Redesigning a nanobody interface on a bacterial thioredoxin

Target: thioredoxin from Cytophagia, possibly one domain of the full sequence: MTPINTTPSTVLILFYQTVGIEQCAVFEQLKAQFSNQAKFIMVEVGHNPEVANSFEINTATLPTIVEINNGKETWRHMGAFETNDMIQHLAGFHGQDMMYA
Starting binder, a nanobody numbered sequentially along the chain: EVQLVESGGGLVQPGGSLRLSCTTSTSILDLFIMGWYRQAPGKQRELVASIFFFGETIYADSMKGRFTISRDNARNTVFLEMNNLTTEDTAVYYCNAKEEVGGRIIESYWGQGTQVTVSS

Computed backbone of the complex, before any changes:
Amino acid sequence: MTPINTTPSTVLILFYQTVGIEQCAVFEQLKAQFSNQAKFIMVEVGHNPEVANSFEINTATLPTIVEINNGKETWRHMGAFETNDMIQHLAGFHGQDMMYA
Amino acid sequence: EVQLVESGGGLVQPGGSLRLSCTTSTSILDLFIMGWYRQAPGKQRELVASIFFFGETIYADSMKGRFTISRDNARNTVFLEMNNLTTEDTAVYYCNAKEEVGGRIIESYWGQGTQVTVSS
């Protein structure tokens, strides 16, 4: 028996404005389902402009999701997102178990 | 809640080097981002360098190549290596951290600052 987590550390960051509460709820649903595969962080851009600036977040394209793997950005989505589309993305990247040793 | 304690400031000659330390009272992996800011007399506080809990770093453009941010996760300490210092680097250097809990940034914390003086 070899319960090995070989998936790299993944961080998903949702950048949002105060009025994006519906998309925050979708992000929380994804967190509940995939929290063993990735860390989910929500950043309100008005209160964290230095963080938003470091990722070159354009407020015209909020909400924006940024995916970090092993400390490097590997993917980003700009604009509204659907629960099912995000599940498909996460399932294709993280939803299949790694080979059992 | 989160306490930040800076050390390593002092007087150094132009061209010299210093290493600043910032020790936290909590795991630095629970701090979404930590960083160094500085404020010279009569100037606004400005970013010097930051490090995310996942290891990515940010440097202000004017600091690139001279300053290096790093960390020791086991000692809950973030460092700023400052090289080739000039009198224009004279300032109070502040440690900053943003705490993350449950996926949300809940607070921003500042240390008391450590003085760096570059003078011949």
């Amino acid at each position: 028996m070899t319960p090995i987590n070989t998936t790299p550390s993944t961080v998903l960051i949702l950048f949002y404005q105060t009025v994006g509460i519906e998309q925050c709820a979708v992000f929380e649903q994804l967190k509940a389902q995939f929290s063993n595969q990735a860390k989910f962080i929500m950043v309100e851009v008005g209160h964290n402009p230095e963080v938003a600036n470091s990722f070159e977040i354009n407020t015209a394209t909020l909400p924006t999701i940024v995916e970090i793997n092993n400390g490097k950005e590997t993917w980003r989505h700009m604009g509204a997102f659907e629960t099912n589309d995000m599940i498909q993305h996460l399932a294709g990247f993280h939803g299949q178990d790694m080979m059992y040793a | 809640e989160v306490q930040l304690v800076e050390s390593g400031g002092g007087l150094v000659q132009p061209g010299g080097s210093l290493r600043l330390s910032c020790t936290t009272s909590t795991s630095i992996l629970d701090l979404f981002i930590m960083g160094w800011y500085r404020q010279a007399p009569g100037k606004q506080r400005e970013l010097v360098a930051s490090i995310f809990f996942f290891g990515e770093t940010i440097y202000a453009d004017s600091m690139k190549g001279r300053f290096t941010i790093s960390r020791d996760n086991a000692r809950n300490t973030v460092f700023l290596e400052m090289n080739n210092l000039t009198t224009e680097d004279t300032a109070v250097y502040y440690c900053n951290a943003k705490e993350e809990v449950g996926g949300r940034i809940i607070e921003s914390y500042w240390g008391q600052g450590t003085q760096v003086t570059v003078s011949s």
The structures and the binding outcomes below are all computed; no laboratory affinity measurement supports them.

1. What happens with G103->S/R104->L? Both residues sit in the binder's CDR3. In the template, G103 pairs backbone to backbone with M42 on a target strand, while R104 forms a salt bridge with the target's helical E28 and packs against M42.
Result: The predicted effect is strongly negative, and the template stays as it is. The model finds no reliable placement for either new residue. Leucine carries no charge, so loss of the E28 salt bridge probably contributes; the serine's share is unknown.

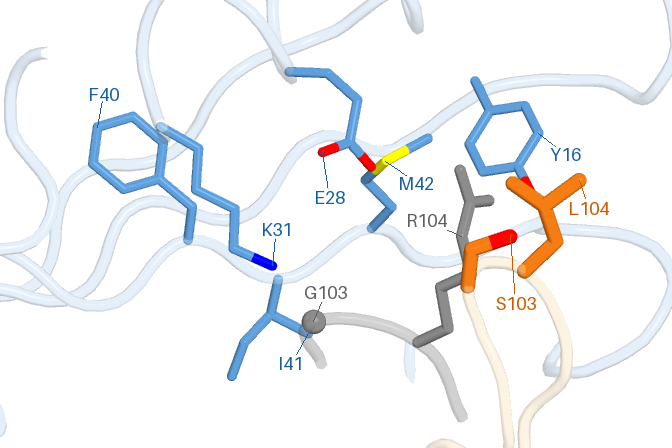
Close-up of G103->S/R104->L laid onto the earlier design's pose, with old side chains gray, new ones orange and target residues, including E28 and M42, blue. Only one of the repeated predictions is pictured each time, with dashes for its possible hydrogen bonds; the text counts only contacts that most of the models share.

2. How does the interface respond to I58->G/G103->F? I58, in CDR2, packs against the target's helical S54. G103, in CDR3, contributes the backbone pairing with M42.
Result: This variant is expected to be a much weaker binder, so the template is kept. Neither new residue is placed with confidence. Glycine has no side chain to pack against S54, which may explain part of the loss, but the pair cannot be separated.

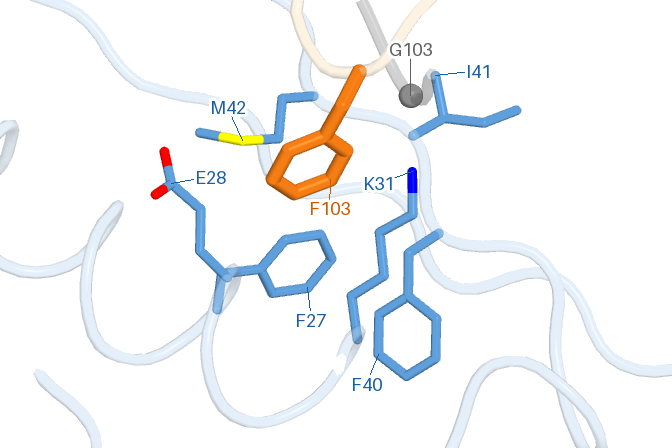
Close-up of G103->F, with target residues including E28, K31 and M42.

3. Can F54->L/R104->Y serve in place of the original pair? In CDR2, F54 packs against the target's I68, on a strand, and G71, in a loop. In CDR3, R104 holds the salt bridge with E28 and touches M42.
Result: It underperforms the template in silico by a wide margin, and neither edit is carried forward. The predicted position of both residues is uncertain. Tyrosine is not positively charged, so it cannot replace arginine's salt bridge, a likely factor here.

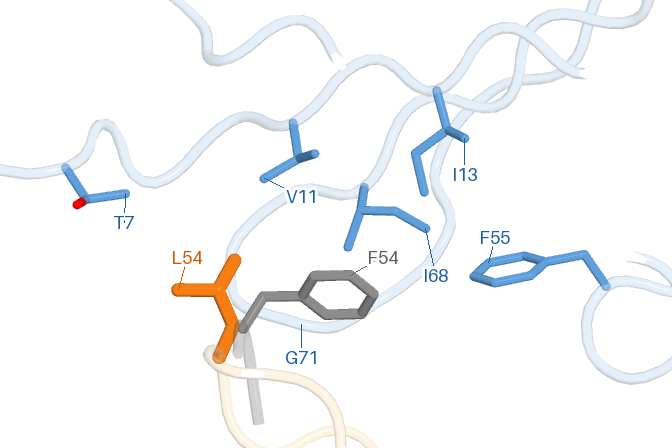
Close-up of F54->L, with target residues including V11, I13, I68 and G71.

4. What does F32->R/F54->G do? F32, in CDR1, packs against four nonpolar target residues: I13, I41 and V43 on strands, and V51 on a helix. F54, in CDR2, covers I68 and G71.
Result: The predicted effect is negative, and large; the template does not change. No trustworthy pose emerges for R32 or G54. A charged side chain is probably a poor match for the nonpolar patch under F32, while glycine offers no side chain at all.

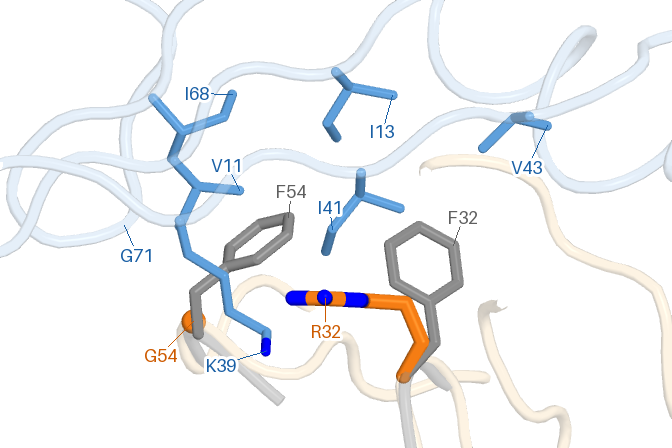
Close-up of F54->G/F32->R laid onto the earlier design's pose, with target residues including I13, I41, V43 and I68.

5. Does the binder tolerate F52->P/R104->G? F52, in CDR2, packs against V51 and F55 on a target helix. R104, in CDR3, contacts E28 through a salt bridge and also packs against M42.
Result: This variant falls far behind the template in silico and is dropped. The model cannot settle either residue at the interface. Glycine has no side chain with which to keep the E28 salt bridge, so that loss likely matters, though proline arrives at the same time.

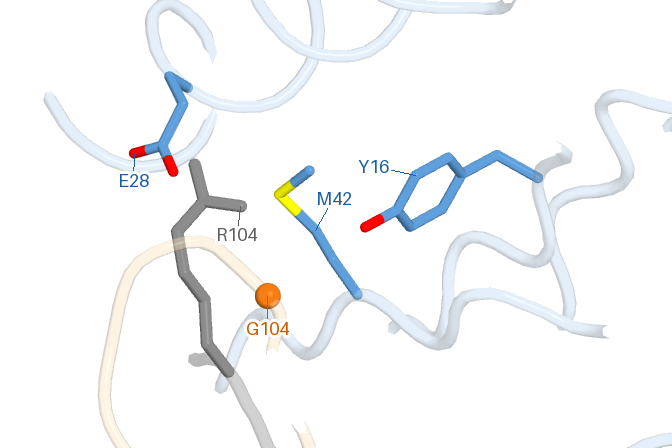
Close-up of R104->G laid onto the earlier design's pose, with target residues Y16, E28 and M42.

6. What if both replacements are nonpolar, as in F52->V/R104->M? F52 rests on the target's V51 and F55, and R104 combines its salt bridge to E28 with packing on M42.
Result: The variant is expected to be a far weaker binder, leaving the template in place. Again, neither residue has a dependable predicted position. Methionine is uncharged, so it cannot pair with E28 as arginine does; valine also lacks the aromatic ring of F52. Either change could contribute.

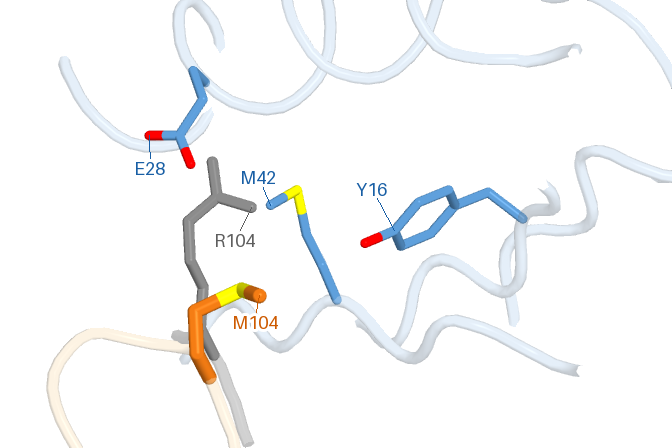
Close-up of R104->M, with target residues Y16, E28 and M42.

7. How does F54->N/G102->V fare? F54, in CDR2, packs against the target's I68 and G71. G102, in CDR3, makes a hydrogen bond through its backbone to K31 on a target helix.
Result: It underperforms strongly in silico, and the template is retained. Where N54 and V102 would sit is unclear. Asparagine is polar and smaller than phenylalanine, so poorer packing near I68 is a reasonable inference. The contacts do not show what the valine does.

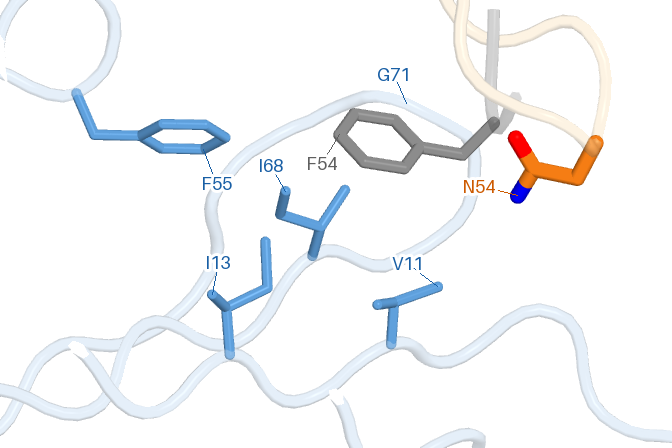
Close-up of F54->N, with target residues including V11, I13, I68 and G71.

8. What follows from F52->G/K98->Y? F52 packs on the target's V51 and F55. K98, in CDR3, forms a salt bridge with helical E50, a hydrogen bond to N48 in a loop, and packing contacts with E50 and V51.
Result: The predicted effect is strongly negative; the template remains unchanged. The modelled interface gives no firm position for either replacement. Tyrosine lacks lysine's positive charge and so cannot keep the E50 salt bridge, one probable cause alongside the loss of the ring at 52.

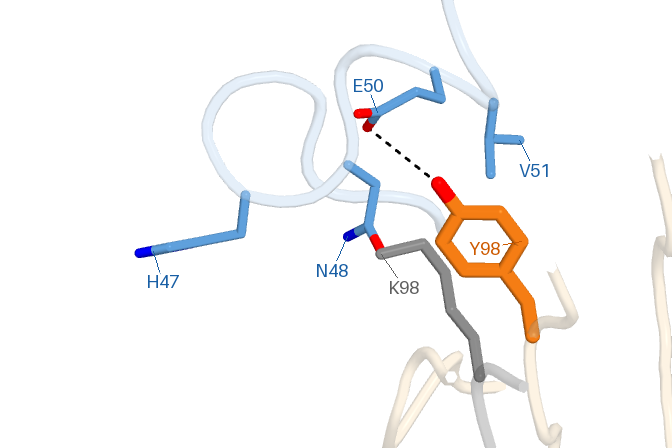
Close-up of K98->Y, with target residues H47, N48, E50 and V51.

9. Can a shorter acid and a large aromatic stand in CDR3, as E100->D/G103->F? E100 forms a salt bridge with K39 on a target strand, and G103 pairs by backbone with M42.
Result: The variant is predicted to be a weaker binder, and the template is kept. D100 only grazes F40 and I41, F103 has no lasting target contact, and binder G102 loses its backbone hydrogen bond to K31. Binder Y37 gains a hydrogen bond to E50. Aspartate keeps the charge but is shorter, which may be why the K39 salt bridge goes.

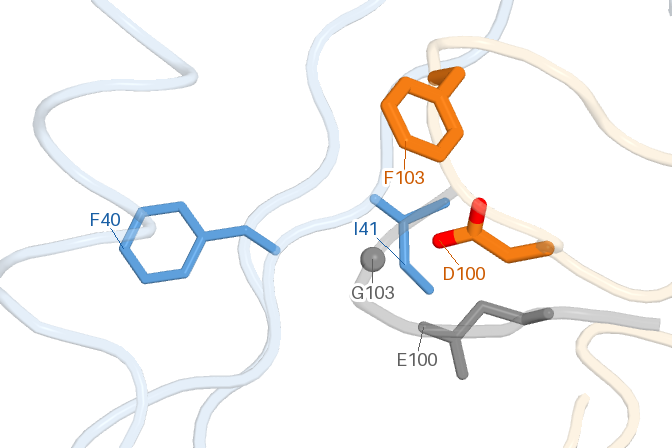
Close-up of G103->F/E100->D, the old binder laid onto the new pose, with target residues F40 and I41.

10. What becomes of the interface with F32->M/G103->E? F32 packs on the target's I13, I41, V43 and V51; G103 pairs by backbone with M42.
Result: This variant is expected to be a much weaker binder and is not adopted. The pose shifts. M32 keeps only I41, and E103 lies against E28, where two negative charges probably repel. Salt bridges from K98 to E50 and from E100 to K39 disappear, as does K98's hydrogen bond to N48. New packing by binder L47 on E50, I58 on V51 and R104 on C24 does not rescue the prediction.

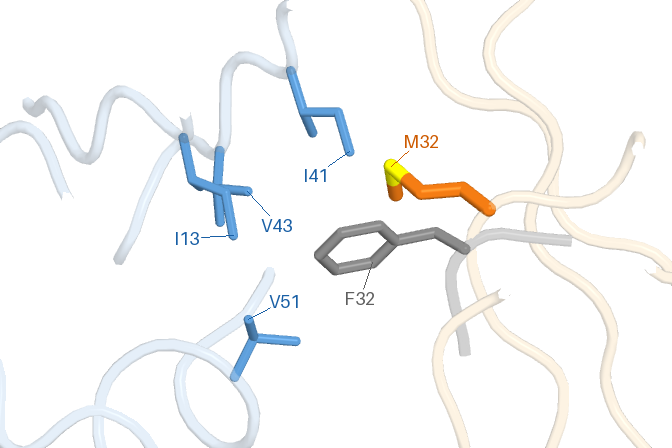
Close-up of F32->M, with target residues I13, I41, V43 and V51.

11. Is there room for F32->W/F53->Q? F32 covers I13, I41, V43 and V51. Its neighbor in the interface, F53 of CDR2, packs on the target strands at V11, K39 and I41.
Result: In silico, the variant underperforms the template badly, so both phenylalanines stay. The model commits to no position for W32 or Q53. Glutamine's polar side chain is probably a poor substitute beside V11 and I41; the effect of the larger tryptophan cannot be isolated.

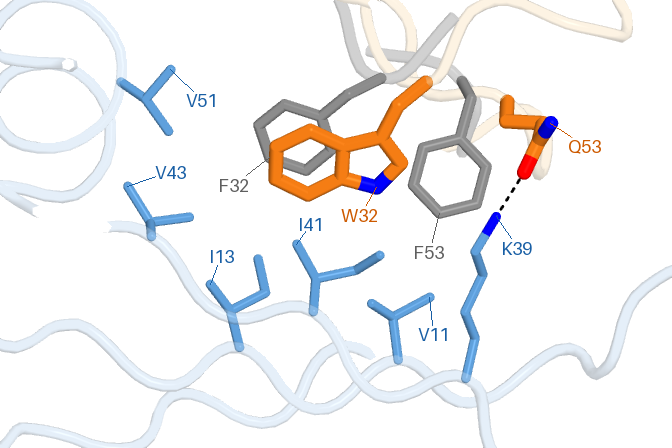
Close-up of F32->W/F53->Q, with target residues including V11, I13, I41 and V51.

12. Does shifting bulk from one position to the other work, as F32->A/F53->W? F32 packs on I13, I41, V43 and V51, and F53 on V11, K39 and I41.
Result: The predicted effect is negative by a large margin, and the template carries on unaltered. Neither side chain has a convincing modelled contact. Alanine is far smaller than phenylalanine and probably leaves the patch around I13 and V43 poorly filled. Tryptophan at 53 may or may not add to the problem.

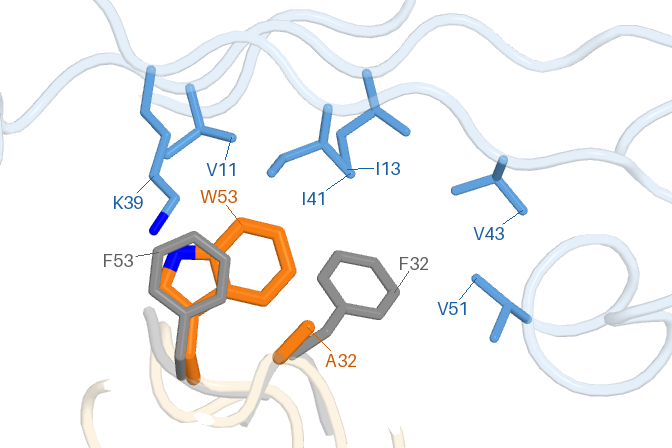
Close-up of F53->W/F32->A, with target residues including V11, I13, K39 and I41.

13. What does F52->I/I58->K change in CDR2? F52 packs on V51 and F55 of the target helix, and I58 packs on S54 between them.
Result: It is predicted to be a weaker binder, and the template holds. I52 keeps F55 but loses V51, while K58 moves onto F55. Elsewhere, binder F32 loses V43, and F53 loses K39 and I41. Isoleucine is nonpolar but has no aromatic ring, which may weaken the packing at 52.

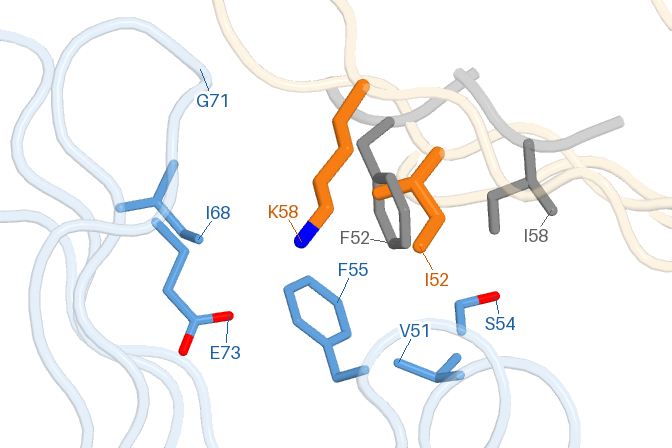
Close-up of F52->I/I58->K, with target residues including V51, S54 and F55.

14. Can two lightly engaged positions do more, with E56->L/I105->V? E56, in CDR2, just grazes the target's G71. I105, in CDR3, makes slight contact with M42, V43 and N48.
Result: The variant outperforms the template in silico and becomes the new template, carrying L56 and V105. L56 packs on F55, V105 pairs backbone to backbone with M42, and R104 adds a hydrogen bond to Y16. Swapping a charged side chain for a nonpolar one probably suits F55, but the credit cannot be divided between the edits.

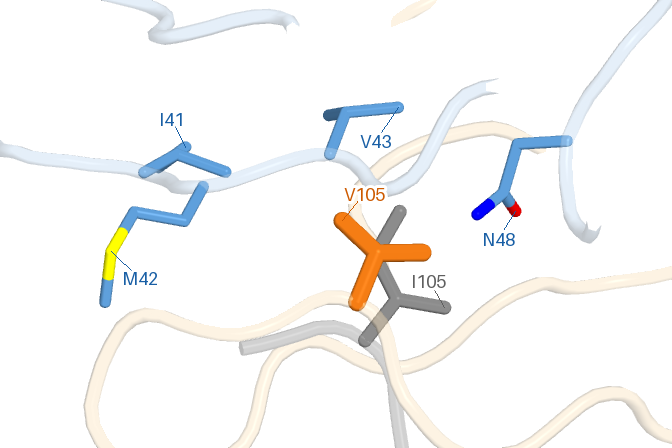
Close-up of I105->V, with target residues I41, M42, V43 and N48.

15. What does added polarity do in CDR2, as F52->Y/I58->N? In the current template, F52 packs on V51 and F55, and I58 on S54.
Result: The predicted effect is positive, so Y52 and N58 join L56 and V105 in the template. Y52 keeps V51 and F55 and adds both packing and a hydrogen bond at S54; N58 still packs on S54. Binder F54 also reaches F55, and V105 gains a backbone hydrogen bond to N48. Tyrosine retains the aromatic ring while adding a hydroxyl, a likely advantage beside S54.

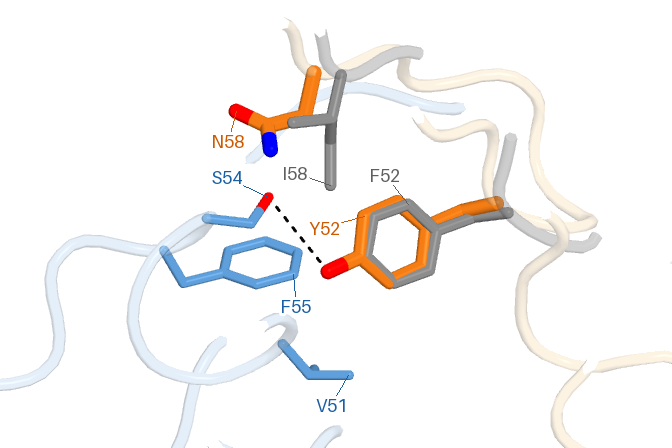
Close-up of F52->Y/I58->N, with target residues V51, S54 and F55.

16. Would F32->L/F54->Y also be accepted? F32 packs on I13, I41, V43 and V51. In the current template, F54 packs on V11, I13, F55, I68 and G71.
Result: This variant is expected to be a much weaker binder, and the template keeps both phenylalanines. No secure pose is found for L32 or Y54. Leucine is nonpolar but lacks a ring, and tyrosine brings a polar hydroxyl to a largely nonpolar site; either may be at fault.

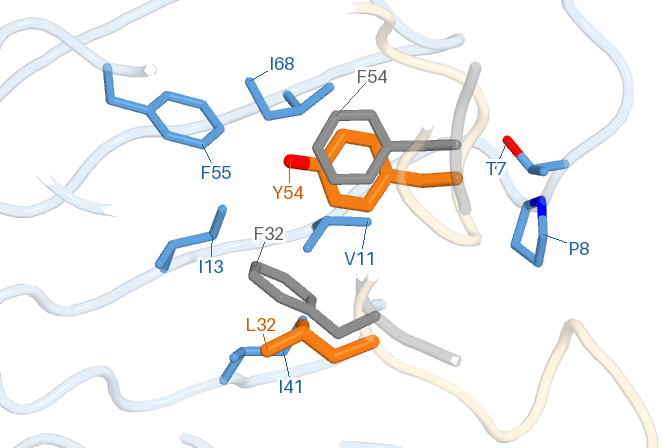
Close-up of F54->Y/F32->L, with target residues including V11, I13, I41 and F55.

17. How much rests on the newer CDR2 residues, tested by Y52->I/L56->G? Y52 packs on V51, S54 and F55 and hydrogen-bonds to S54. L56 packs on F55.
Result: The variant falls well short of the template in silico and is set aside. The pose shifts: I52 retains only F55, G56 merely brushes G71, and binder F54 loses I13. Isoleucine has no hydroxyl to preserve the S54 hydrogen bond, and glycine has no side chain for F55, so both edits plausibly contribute.

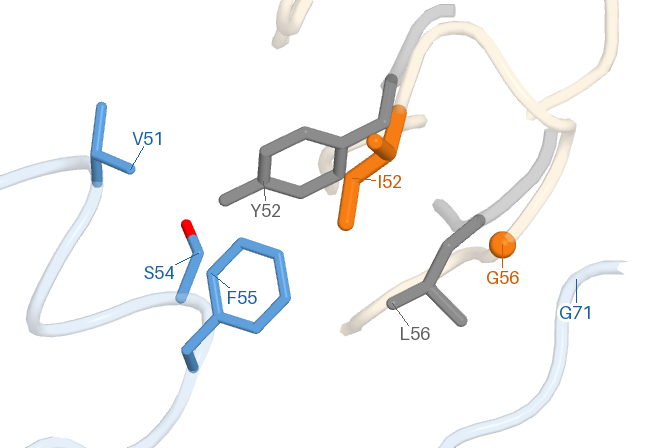
Close-up of Y52->I/L56->G, with target residues V51, S54, F55 and G71.

18. What is the effect of F32->W/F53->I? F32 still covers I13, I41, V43 and V51, while F53 now packs on T7, P8, V11, K39 and I41.
Result: The predicted effect is strongly negative, and the template is unchanged. Neither W32 nor I53 receives a reliable position. Isoleucine is nonpolar but not aromatic, so hydrophobic character alone may not replace F53; the tryptophan edit leaves that inference open.

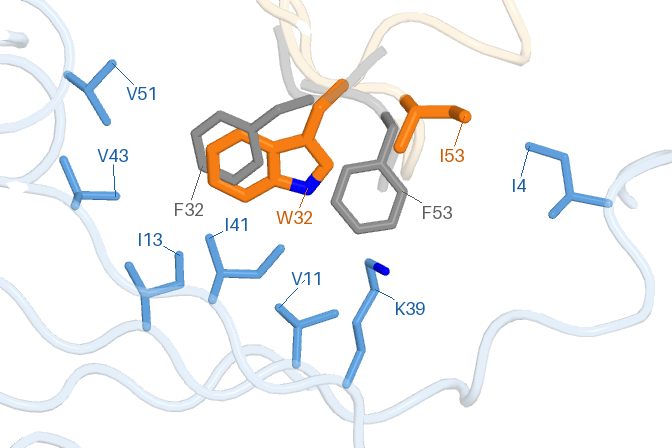
Close-up of F32->W/F53->I, with target residues including V11, I13, I41 and V51.

The overall best is the variant from trial 15, which is predicted to bind more strongly than the start and carries F52->Y, E56->L, I58->N and I105->V: EVQLVESGGGLVQPGGSLRLSCTTSTSILDLFIMGWYRQAPGKQRELVASIYFFGLTNYADSMKGRFTISRDNARNTVFLEMNNLTTEDTAVYYCNAKEEVGGRVIESYWGQGTQVTVSS

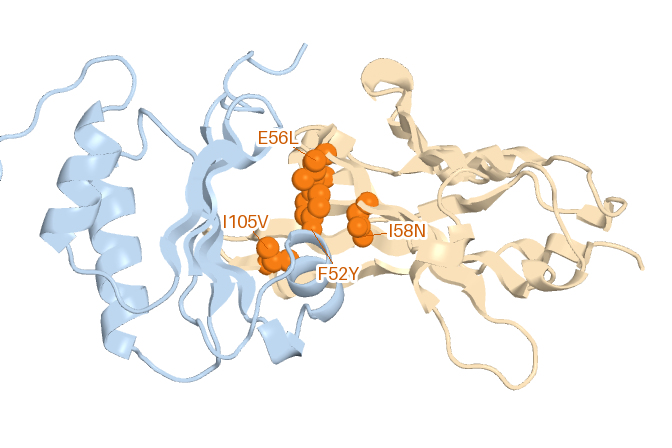
The whole final complex, with the target pale blue, the binder pale orange and the side chains that differ from the start shown as orange spheres.

What this target wants from a binder

The predictions favor an aromatic, mostly nonpolar surface flanked by well-placed charges. F32 covers I13, I41, V43 and V51, F53 lies over V11 and I41, and F54 reaches I13, F55 and I68. Every replacement tried at these three positions accompanies a weaker prediction, including other aromatic residues. Keeping phenylalanine is therefore the safer choice, although each replacement was tested alongside another edit.

Along the target helix at V51, S54 and F55, the predictions favor tyrosine at 52, which combines a ring with a hydrogen bond to S54. Proline, glycine, valine and isoleucine there all appear in weaker variants. Leucine at 56 suits F55 better than glutamate or glycine appears to, and asparagine at 58 is compatible with S54. These gains come from paired edits, so their separate sizes are unknown.

In CDR3, charge matching is the theme. R104 faces E28, K98 faces E50 and E100 faces K39. No uncharged replacement at 104 or 98 succeeds, and shortening E100 to aspartate coincides with loss of its salt bridge, though always beside a second edit. G103 is best left as glycine: serine, phenylalanine and glutamate all accompany losses, and glutamate also brings like charge close to E28. Valine at 105 supports backbone pairing with M42. The one edit at G102, to valine, also fares badly, but its partner edit leaves the cause unclear.

What to avoid, then, is polarity or charge at 32, 53 and 54, loss of the ring at 52, and loss of the charges at 98 and 104.